An alanine, with only a methyl group for a side chain, marked the site on this target, a bacterial PIN domain-containing protein. It lay in a short loop between a helix and a strand, where a partner could reach both the methyl and the backbone. The partner here was a helical minibinder of 70 residues. All structures and binding changes described below were predicted by a computational model, and none was observed in an experiment.

Target sequence: MPGGEHRRERRPDGARHPGIGLGDASGLRPVDVLLDTCCVIWAASEPDALSADATRLLGAPDTDVSVSAISCAEVACLAERDRIELDRHWKAWFRRVMEVNAWRVIDIDLKVLEEAYSLPGDFHRDPADRIITATARLSGSTVLTADHRILDYPHVEARW

Starting binder sequence: MTEEEMLQTNQRRFNELRRLRRAVYEDGSPENIAALEKMMEDYRKFLEYLRRENRELYEIFAPMFERMVQ

Here is the predicted structure of the unmutated complex.
């Protein structure tokens, strides 16, 4: 059977939930995305810097959004060096952004670190980008990033 | 409830809504549908509580919920 959308078929695979009223996204498979740090900052503070695709993904109810704990360290570094301006201390800022958007934070464990330094092919040496890429590979997530070094890396799904 | 507790409760409950939505998408069984409907009703009660106790958080979370259940 080619597809089974009928339904019977009906729900060949991604069966819809007809009683929930999930808008035009009914029946679409949930998407797992992992934000890089710039995307966290832009989504929270400067949403006009997001691409049209990133804006649509982050606004869609079927997108499950995660952020690596390494992005908290990156925000801290930027704030301590006065490279970004936040409306509160970076600890409170990061927690509030995760909480008000209901984004999940993925901790950095030994498995993530081992993957970050065993990435196939050529990947640049920035530890945060390695950790984000490794986290996405291990979780099966697509990285949401404007960084072409990640977008052009053939061993992770990435988009902008 | 403190504001911190309201934020943490929202994060937990909204992520459970996402999880249950995914479960129904993958398996539309009556059990999964009932679990999602129960969580949606519990979340509406939480929003009513926020409307009384913290209008600022209500104004943030209610539109997120409306988009999920349209």
């Amino acid at each position: 059977m080619p597809g089974g959308e009928h339904r019977r078929e009906r729900r060949p695979d991604g069966a819809r939930h007809p009683g929930i009223g999930l808008g035009d996204a009914s029946g679409l498979r949930p998407v797992d995305v992992l934000l890089d740090t710039c995307c966290v900052i832009w989504a929270a503070s400067e949403p006009d810097a997001l691409s049209a695709d990133a804006t649509r993904l982050l606004g869609a109810p079927d997108t499950d959004v995660s952020v690596s704990a390494i992005s908290c360290a990156e925000v801290a570094c930027l704030a301590e060096r006065d490279r970004i301006e936040l409306d509160r201390h970076w600890k409170a800022w990061f927690r509030r952004v995760m909480e008000v958007n209901a984004w999940r934070v993925i901790d950095i464990d030994l498995k993530v670190l081992e993957e970050a330094y065993s990435l196939p092919g050529d990947f640049h040496r920035d530890p945060a980008d390695r950790i984000i890429t490794a986290t996405a590979r291990l979780s099966g997530s697509t990285v949401l990033t404007a960084d072409h070094r990640i977008l052009d890396y053939p061993h992770v799904e990435a988009r902008w | 409830m403190t504001e911190e507790e309201m934020l943490q409760t929202n994060q937990r409950r909204f992520n459970e809504l996402r999880r249950l939505r995914r479960a129904v998408y993958e398996d539309g069984s009556p059990e999964n549908i009932a679990a999602l409907e129960k969580m949606m009703e519990d979340y509406r009660k939480f929003l009513e509580y926020l409307r009384r106790e913290n209008r600022e958080l209500y104004e943030i979370f209610a539109p997120m919920f409306e988009r999920m259940v349209q």

The alanine was the target's Ala102. The binder's first helix ran past it, from the target's Arg96 and Glu99 at one end to its Pro61, Asp32 and Pro30 at the other, while the third helix rested on the target's Val100 and Asn101. In each round, an edited binder was compared with the baseline, the best design up to that point.

The first round made N15W, in the first helix, and the variant was predicted to bind worse. The binder's Asn15 had only grazed the target's Ala102 and Arg104. Tryptophan packed against both and against Trp103, and hydrogen-bonded to the Ala102 backbone. The binder shifted, however: its Arg21 gained a salt bridge to the target's Asp62, while its Tyr25 left the target's Leu28. Accommodating the large ring may have cost more than the new contacts returned.

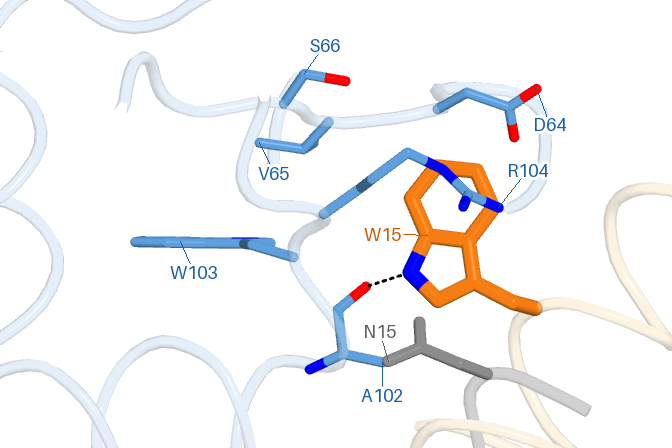
N15W beside the target's Ala102, Trp103 and Arg104, with the old side chain in gray, the new one in orange and target residues in blue. In every panel, a dashed line is a polar contact in that particular model; the text goes by what most predictions agree on, which may be fewer bonds.

R67H, in the third helix, was predicted to diminish binding. The binder's Arg67 had just brushed the target's Gly59 and Pro61, yet with the shorter, largely neutral histidine the model found no reliable placement for the binder. So light a contact did little to explain the loss.

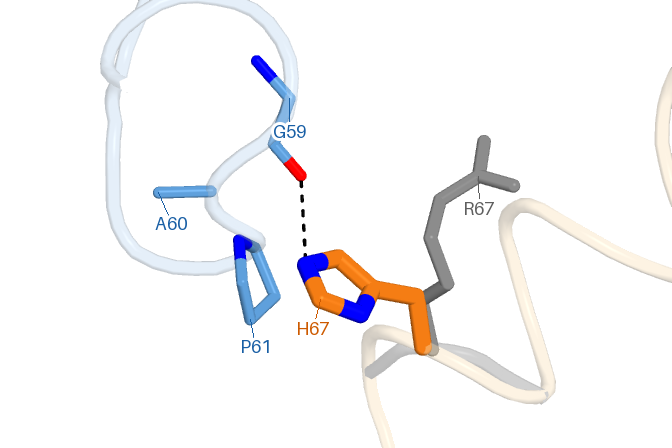
R67H near the target's Gly59, Ala60 and Pro61.

With F61L, also in the third helix, the modelled interaction got weaker. Leucine packed on the target's Val100 as phenylalanine had, keeping one nonpolar side chain against another. The binder's Leu7 also reached Val100, and its Asn10 gained hydrogen bonds to the backbone of the target's Glu99 and Val100. These contacts did not account for the decline.

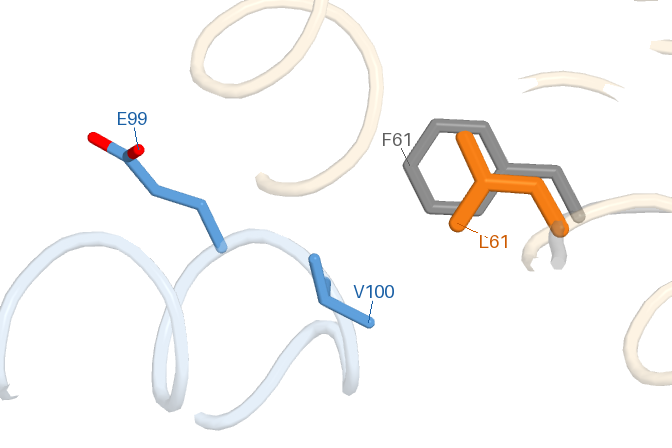
F61L with the target's Glu99 and Val100.

The next round tried M68F, near the end of the third helix, and this design was predicted to bind better. Methionine and phenylalanine each made only glancing contact with the target's Pro61. Aromatic rings often sit well against proline, and a stiffer side chain has less freedom to lose on binding, but no new contact confirmed either explanation. M68F entered the baseline.

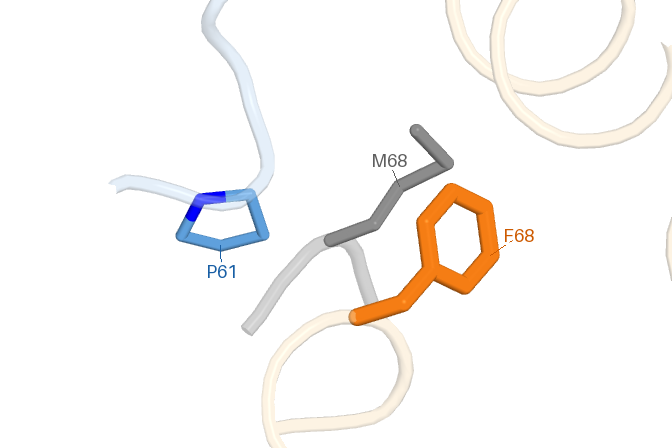
M68F beside the target's Pro61.

R21M, in the first helix, was expected to give a much weaker binder. The binder's Arg21 had lain against the target's Pro61 and hydrogen-bonded to its backbone, and without it no dependable pose emerged. Methionine can imitate the hydrocarbon stem of arginine but not its charged, hydrogen-bonding tip, which suggested that the tip mattered here.

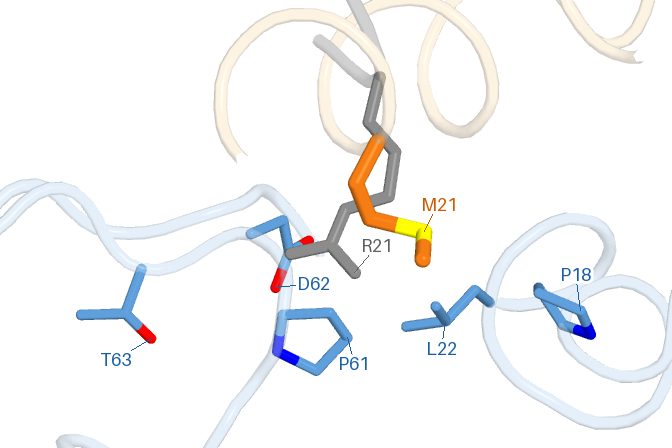
R21M near the target's Pro61, Asp62 and Thr63.

The paired edits L7R/E26H, both in the first helix, were predicted to diminish binding sharply. The binder's Leu7 had packed on the target's Glu99, whereas its Glu26 had no lasting contact. The variant could not be placed with any certainty. An arginine at position 7 might pair with Glu99, but it would also bring positive charge near the target's Arg96. Because the edits came together, neither could be blamed alone.

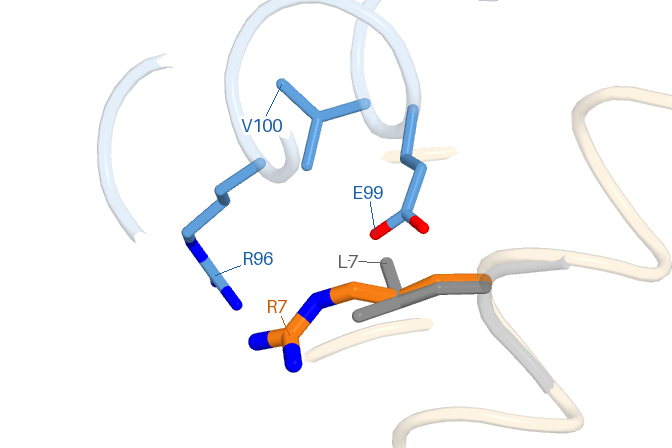
L7R, with the variant laid onto the earlier design's pose, beside the target's Arg96, Glu99 and Val100.

After Y25P, late in the first helix, the binder was predicted to bind more weakly. Its Tyr25 had spread across the target's Leu28, Arg29 and Pro30, and proline kept no steady hold there. The pose moved, bringing the binder's Arg21 and Arg22 to the target's Asp62 but costing Arg21 its hydrogen bond to the target's Pro61 backbone. Proline lacks both a broad aromatic face and the amide hydrogen that a helix uses, and either lack could have contributed.

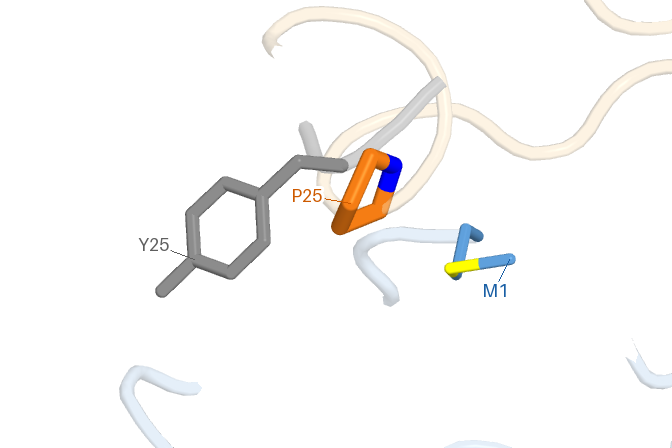
Y25P, with the old binder laid onto the new pose and the target's Met1 drawn.

F14L, midway along the first helix, made the modelled interaction far weaker. The binder's Phe14 had packed on the target's Ala102, and the leucine variant had no trustworthy pose. Nonpolar character alone was apparently insufficient. An alanine projects so little that its partner may have to supply most of the reach and surface.

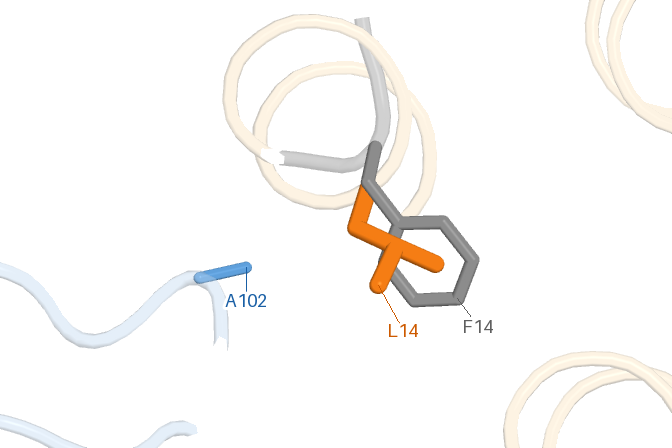
F14L facing the target's Ala102.

At the same position, F14N was predicted to bind much worse. Again the model could not settle on a complex. Asparagine put a short, polar amide where the ring had met the target's Ala102, and probably gave that methyl group little to pack against.

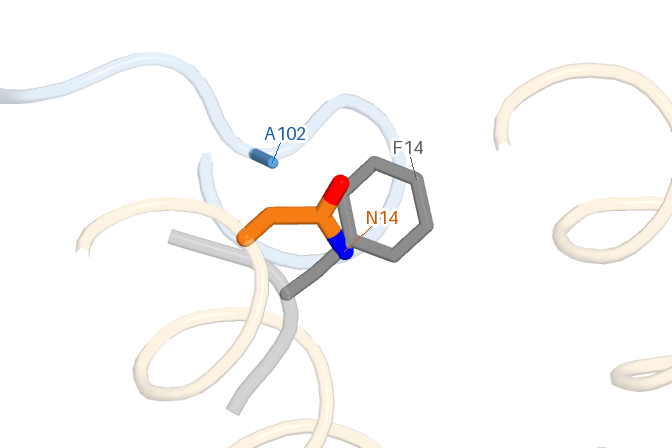
F14N facing the target's Ala102.

Q11A, in the first helix, was predicted to boost binding. The binder's Gln11 had packed on the target's Glu99 and hydrogen-bonded to the Trp103 backbone. Alanine kept the packing and gave up the bond, while the binder's Asn10 gained one to the target's Glu99 backbone. A small, helix-favoring residue may have let the helix settle more comfortably, making the original bond dispensable. Q11A joined M68F in the baseline.

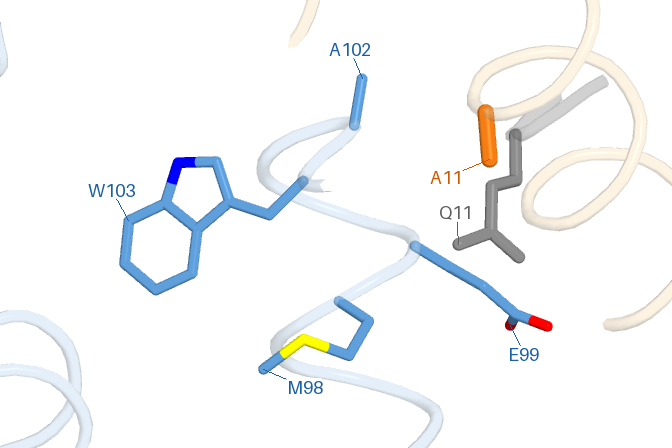
Q11A among the target's Met98, Glu99, Ala102 and Trp103.

R67I returned to the third helix and was expected to make a far weaker binder. As with histidine, replacing the arginine that skimmed the target's Gly59 and Pro61 left no reliable pose. Its length or charge may have served the complex, or the binder's own fold, in a way that the sparse contacts did not reveal.

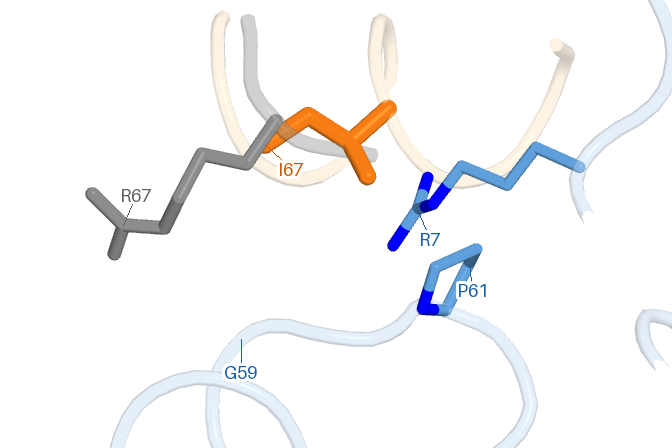
R67I near the target's Arg7, Gly59 and Pro61.

The single edit L7Q, early in the first helix, was predicted to bind worse. Leucine had packed on the target's Glu99. Glutamine instead lay against the target's Arg96 and Val100 and hydrogen-bonded to Arg96. An exposed hydrogen bond competes with water, so it may have been poor payment for the lost nonpolar packing.

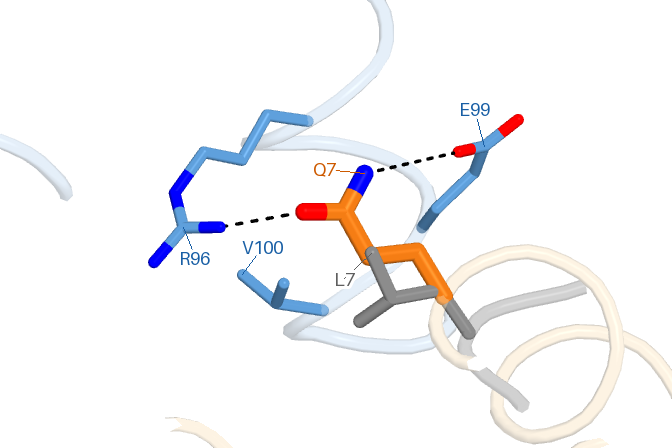
L7Q with the target's Arg96, Glu99 and Val100.

With R18Y, in the first helix, the design was predicted to bind far more weakly. In the baseline, the binder's Arg18 rested on the target's Asp64 and hydrogen-bonded to the Ala102 backbone. The tyrosine variant yielded no credible pose. A flexible, positive side chain suits an acid flanked by backbone carbonyls, and a rigid, neutral ring probably could not serve both.

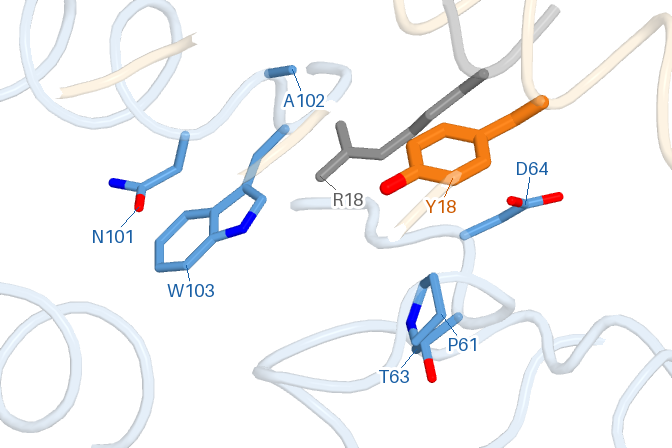
R18Y near the target's Asp64, Asn101, Ala102 and Trp103.

E3W, at the start of the first helix, weakened the modelled interaction greatly. The binder's Glu3 had formed a salt bridge with the target's Arg96 in the starting design, though it made only faint contact in this baseline. Tryptophan packed on Arg96, but the binder's Leu7 and Asn10 both lost their hold on the target's Glu99. The ring seemed to win its contact at its neighbors' expense, and it also removed a complementary charge.

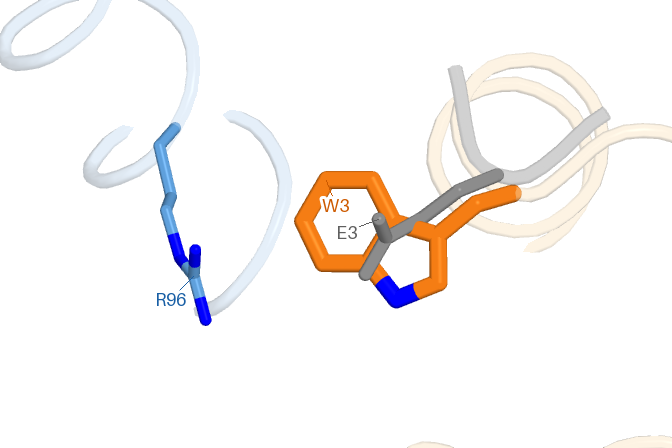
E3W beside the target's Arg96.

E26A, late in the first helix, left predicted binding about the same. Glutamate had grazed the target's Pro12, and alanine had no steady partner. In a shifted pose, the binder's Arg21 reached the target's Gly19 and its Met40 reached Pro18, while its Arg18 left the target's Asp64 and its Tyr25 left Leu28 and Arg29. Gains and losses may have cancelled, and the edit was not kept.

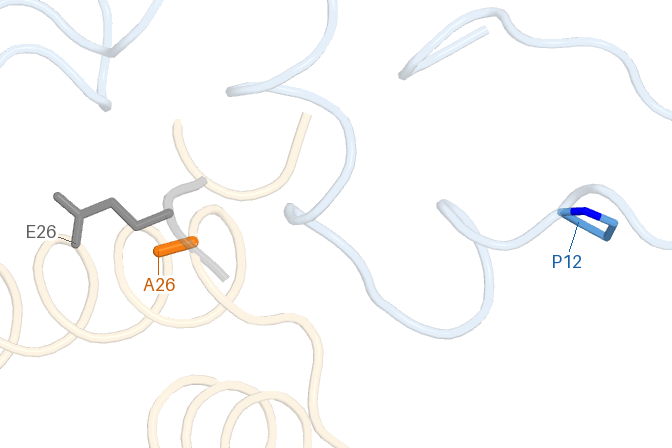
E26A with the target's Pro12.

N15Y, in the first helix, was predicted to bind much worse. By this stage the binder's Asn15 packed on both Ala102 and Arg104 of the target. Tyrosine kept only Arg104, and the binder's Asn10 lost its hydrogen bond to the target's Glu99 backbone. Together with the tryptophan result, this suggested too little room for an aromatic ring at position 15.

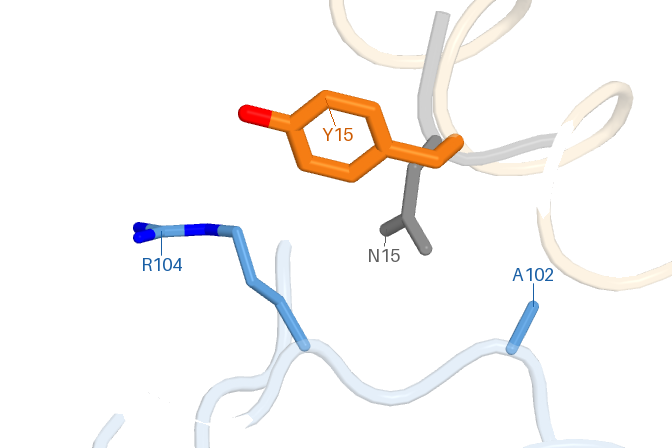
N15Y beside the target's Ala102 and Arg104.

F14W, one position earlier, was expected to produce a much weaker binder. Tryptophan kept the packing on the target's Ala102 and extended to its Pro61. However, the binder's Ala11 moved from the target's Glu99 to Ala102, its Asn10 lost the bond to Glu99, and its Met64 left the target's Asn101. With smaller and larger replacements all faring badly, position 14 appeared to need the particular size and shape of phenylalanine.

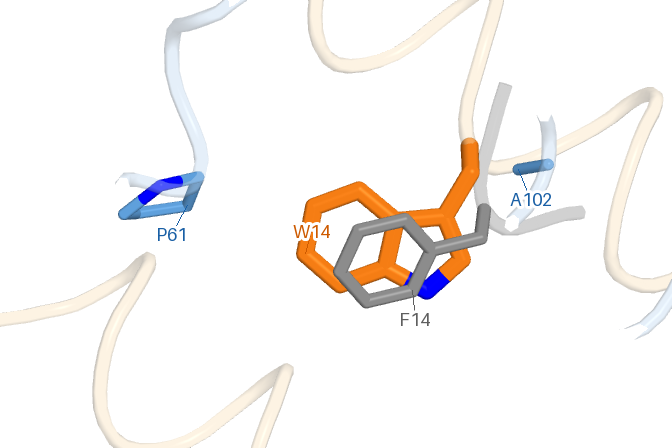
F14W with the target's Pro61 and Ala102.

For E37Y, in the second helix, the modelled interaction was essentially unchanged. Glutamate had brushed the target's Ile20, and tyrosine brushed its Leu22 instead. Neither engaged the target closely, which may be why the change in chemistry mattered so little. The baseline stayed as it was.

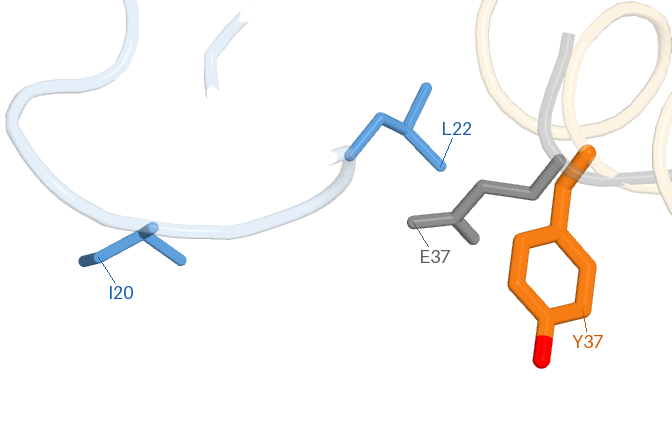
E37Y near the target's Ile20 and Leu22.

I33R/F61L combined edits in the second and third helices, and the design was predicted to bind far more tightly. The binder's Ile33 had packed on the target's Ile20, whereas arginine only grazed Gly23, and the pose shifted. The binder's Leu61 kept the packing on the target's Val100. F61L alone had been unfavorable on an earlier baseline, and I33R was never tried alone, so the gain could be credited only to the pair in this background. The local contacts did not explain its size. Both edits were kept.

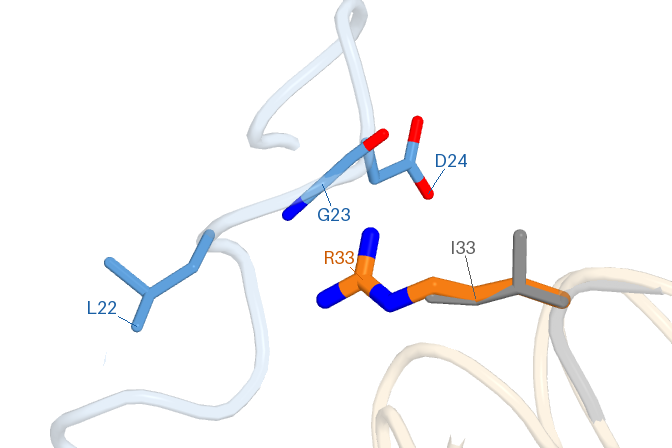
I33R, with the old binder laid onto the new pose, near the target's Leu22, Gly23 and Asp24.

That design, carrying Q11A/I33R/F61L/M68F, was the best overall. It had a well-defined modelled interface and was predicted to bind far better than the starting binder.

Final binder sequence: MTEEEMLQTNARRFNELRRLRRAVYEDGSPENRAALEKMMEDYRKFLEYLRRENRELYEILAPMFERFVQ

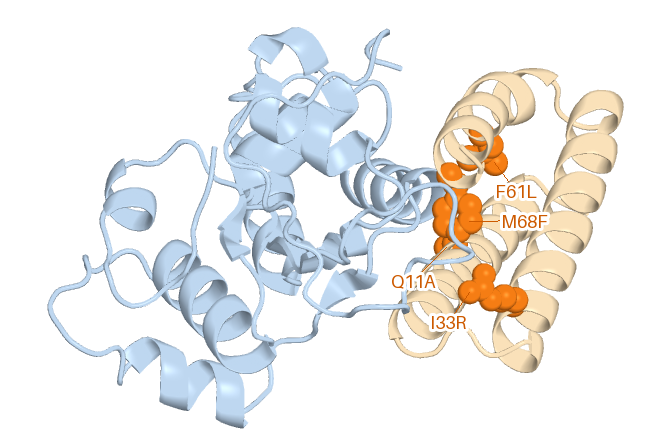
The whole final complex, with the target in pale blue, the binder in pale orange and the side chains that differ from the start as orange spheres.

For this target, the predictions favored a first helix fitted closely around the Ala102 loop. The binder's position 14 called for phenylalanine against that alanine, with compact neighbors: alanine at 11, against the target's Glu99, and asparagine at 15, against Ala102 and Arg104. Toward the start of the helix, Leu7 covered the target's Glu99 and Val100, Asn10 hydrogen-bonded to their backbone, and Glu3 paired with the target's Arg96.

Farther along, the predictions favored arginines facing the target's acids. In the final model, the binder's Arg18 lay on Asp64 and bonded to the backbone of Asn101 and Ala102, its Arg21 formed a salt bridge with Asp62, and its Arg22, never edited, paired with Asp32 and Asp64. The binder's Tyr25 supplied a broad ring over the target's Arg29 and Pro30. In the third helix, the preferred residues were phenylalanine at 68, against the target's Pro61, arginine at 67, and a nonpolar side chain at 61, against Val100, with leucine there favored only alongside Arg33.

The predictions argued against bulky rings at binder positions 3, 15 and 18, the tested replacements of Phe14, Arg21 and Arg67, a polar residue at 7 and proline at 25. A new contact was no assurance of better predicted binding, especially when it displaced those that neighboring residues already made.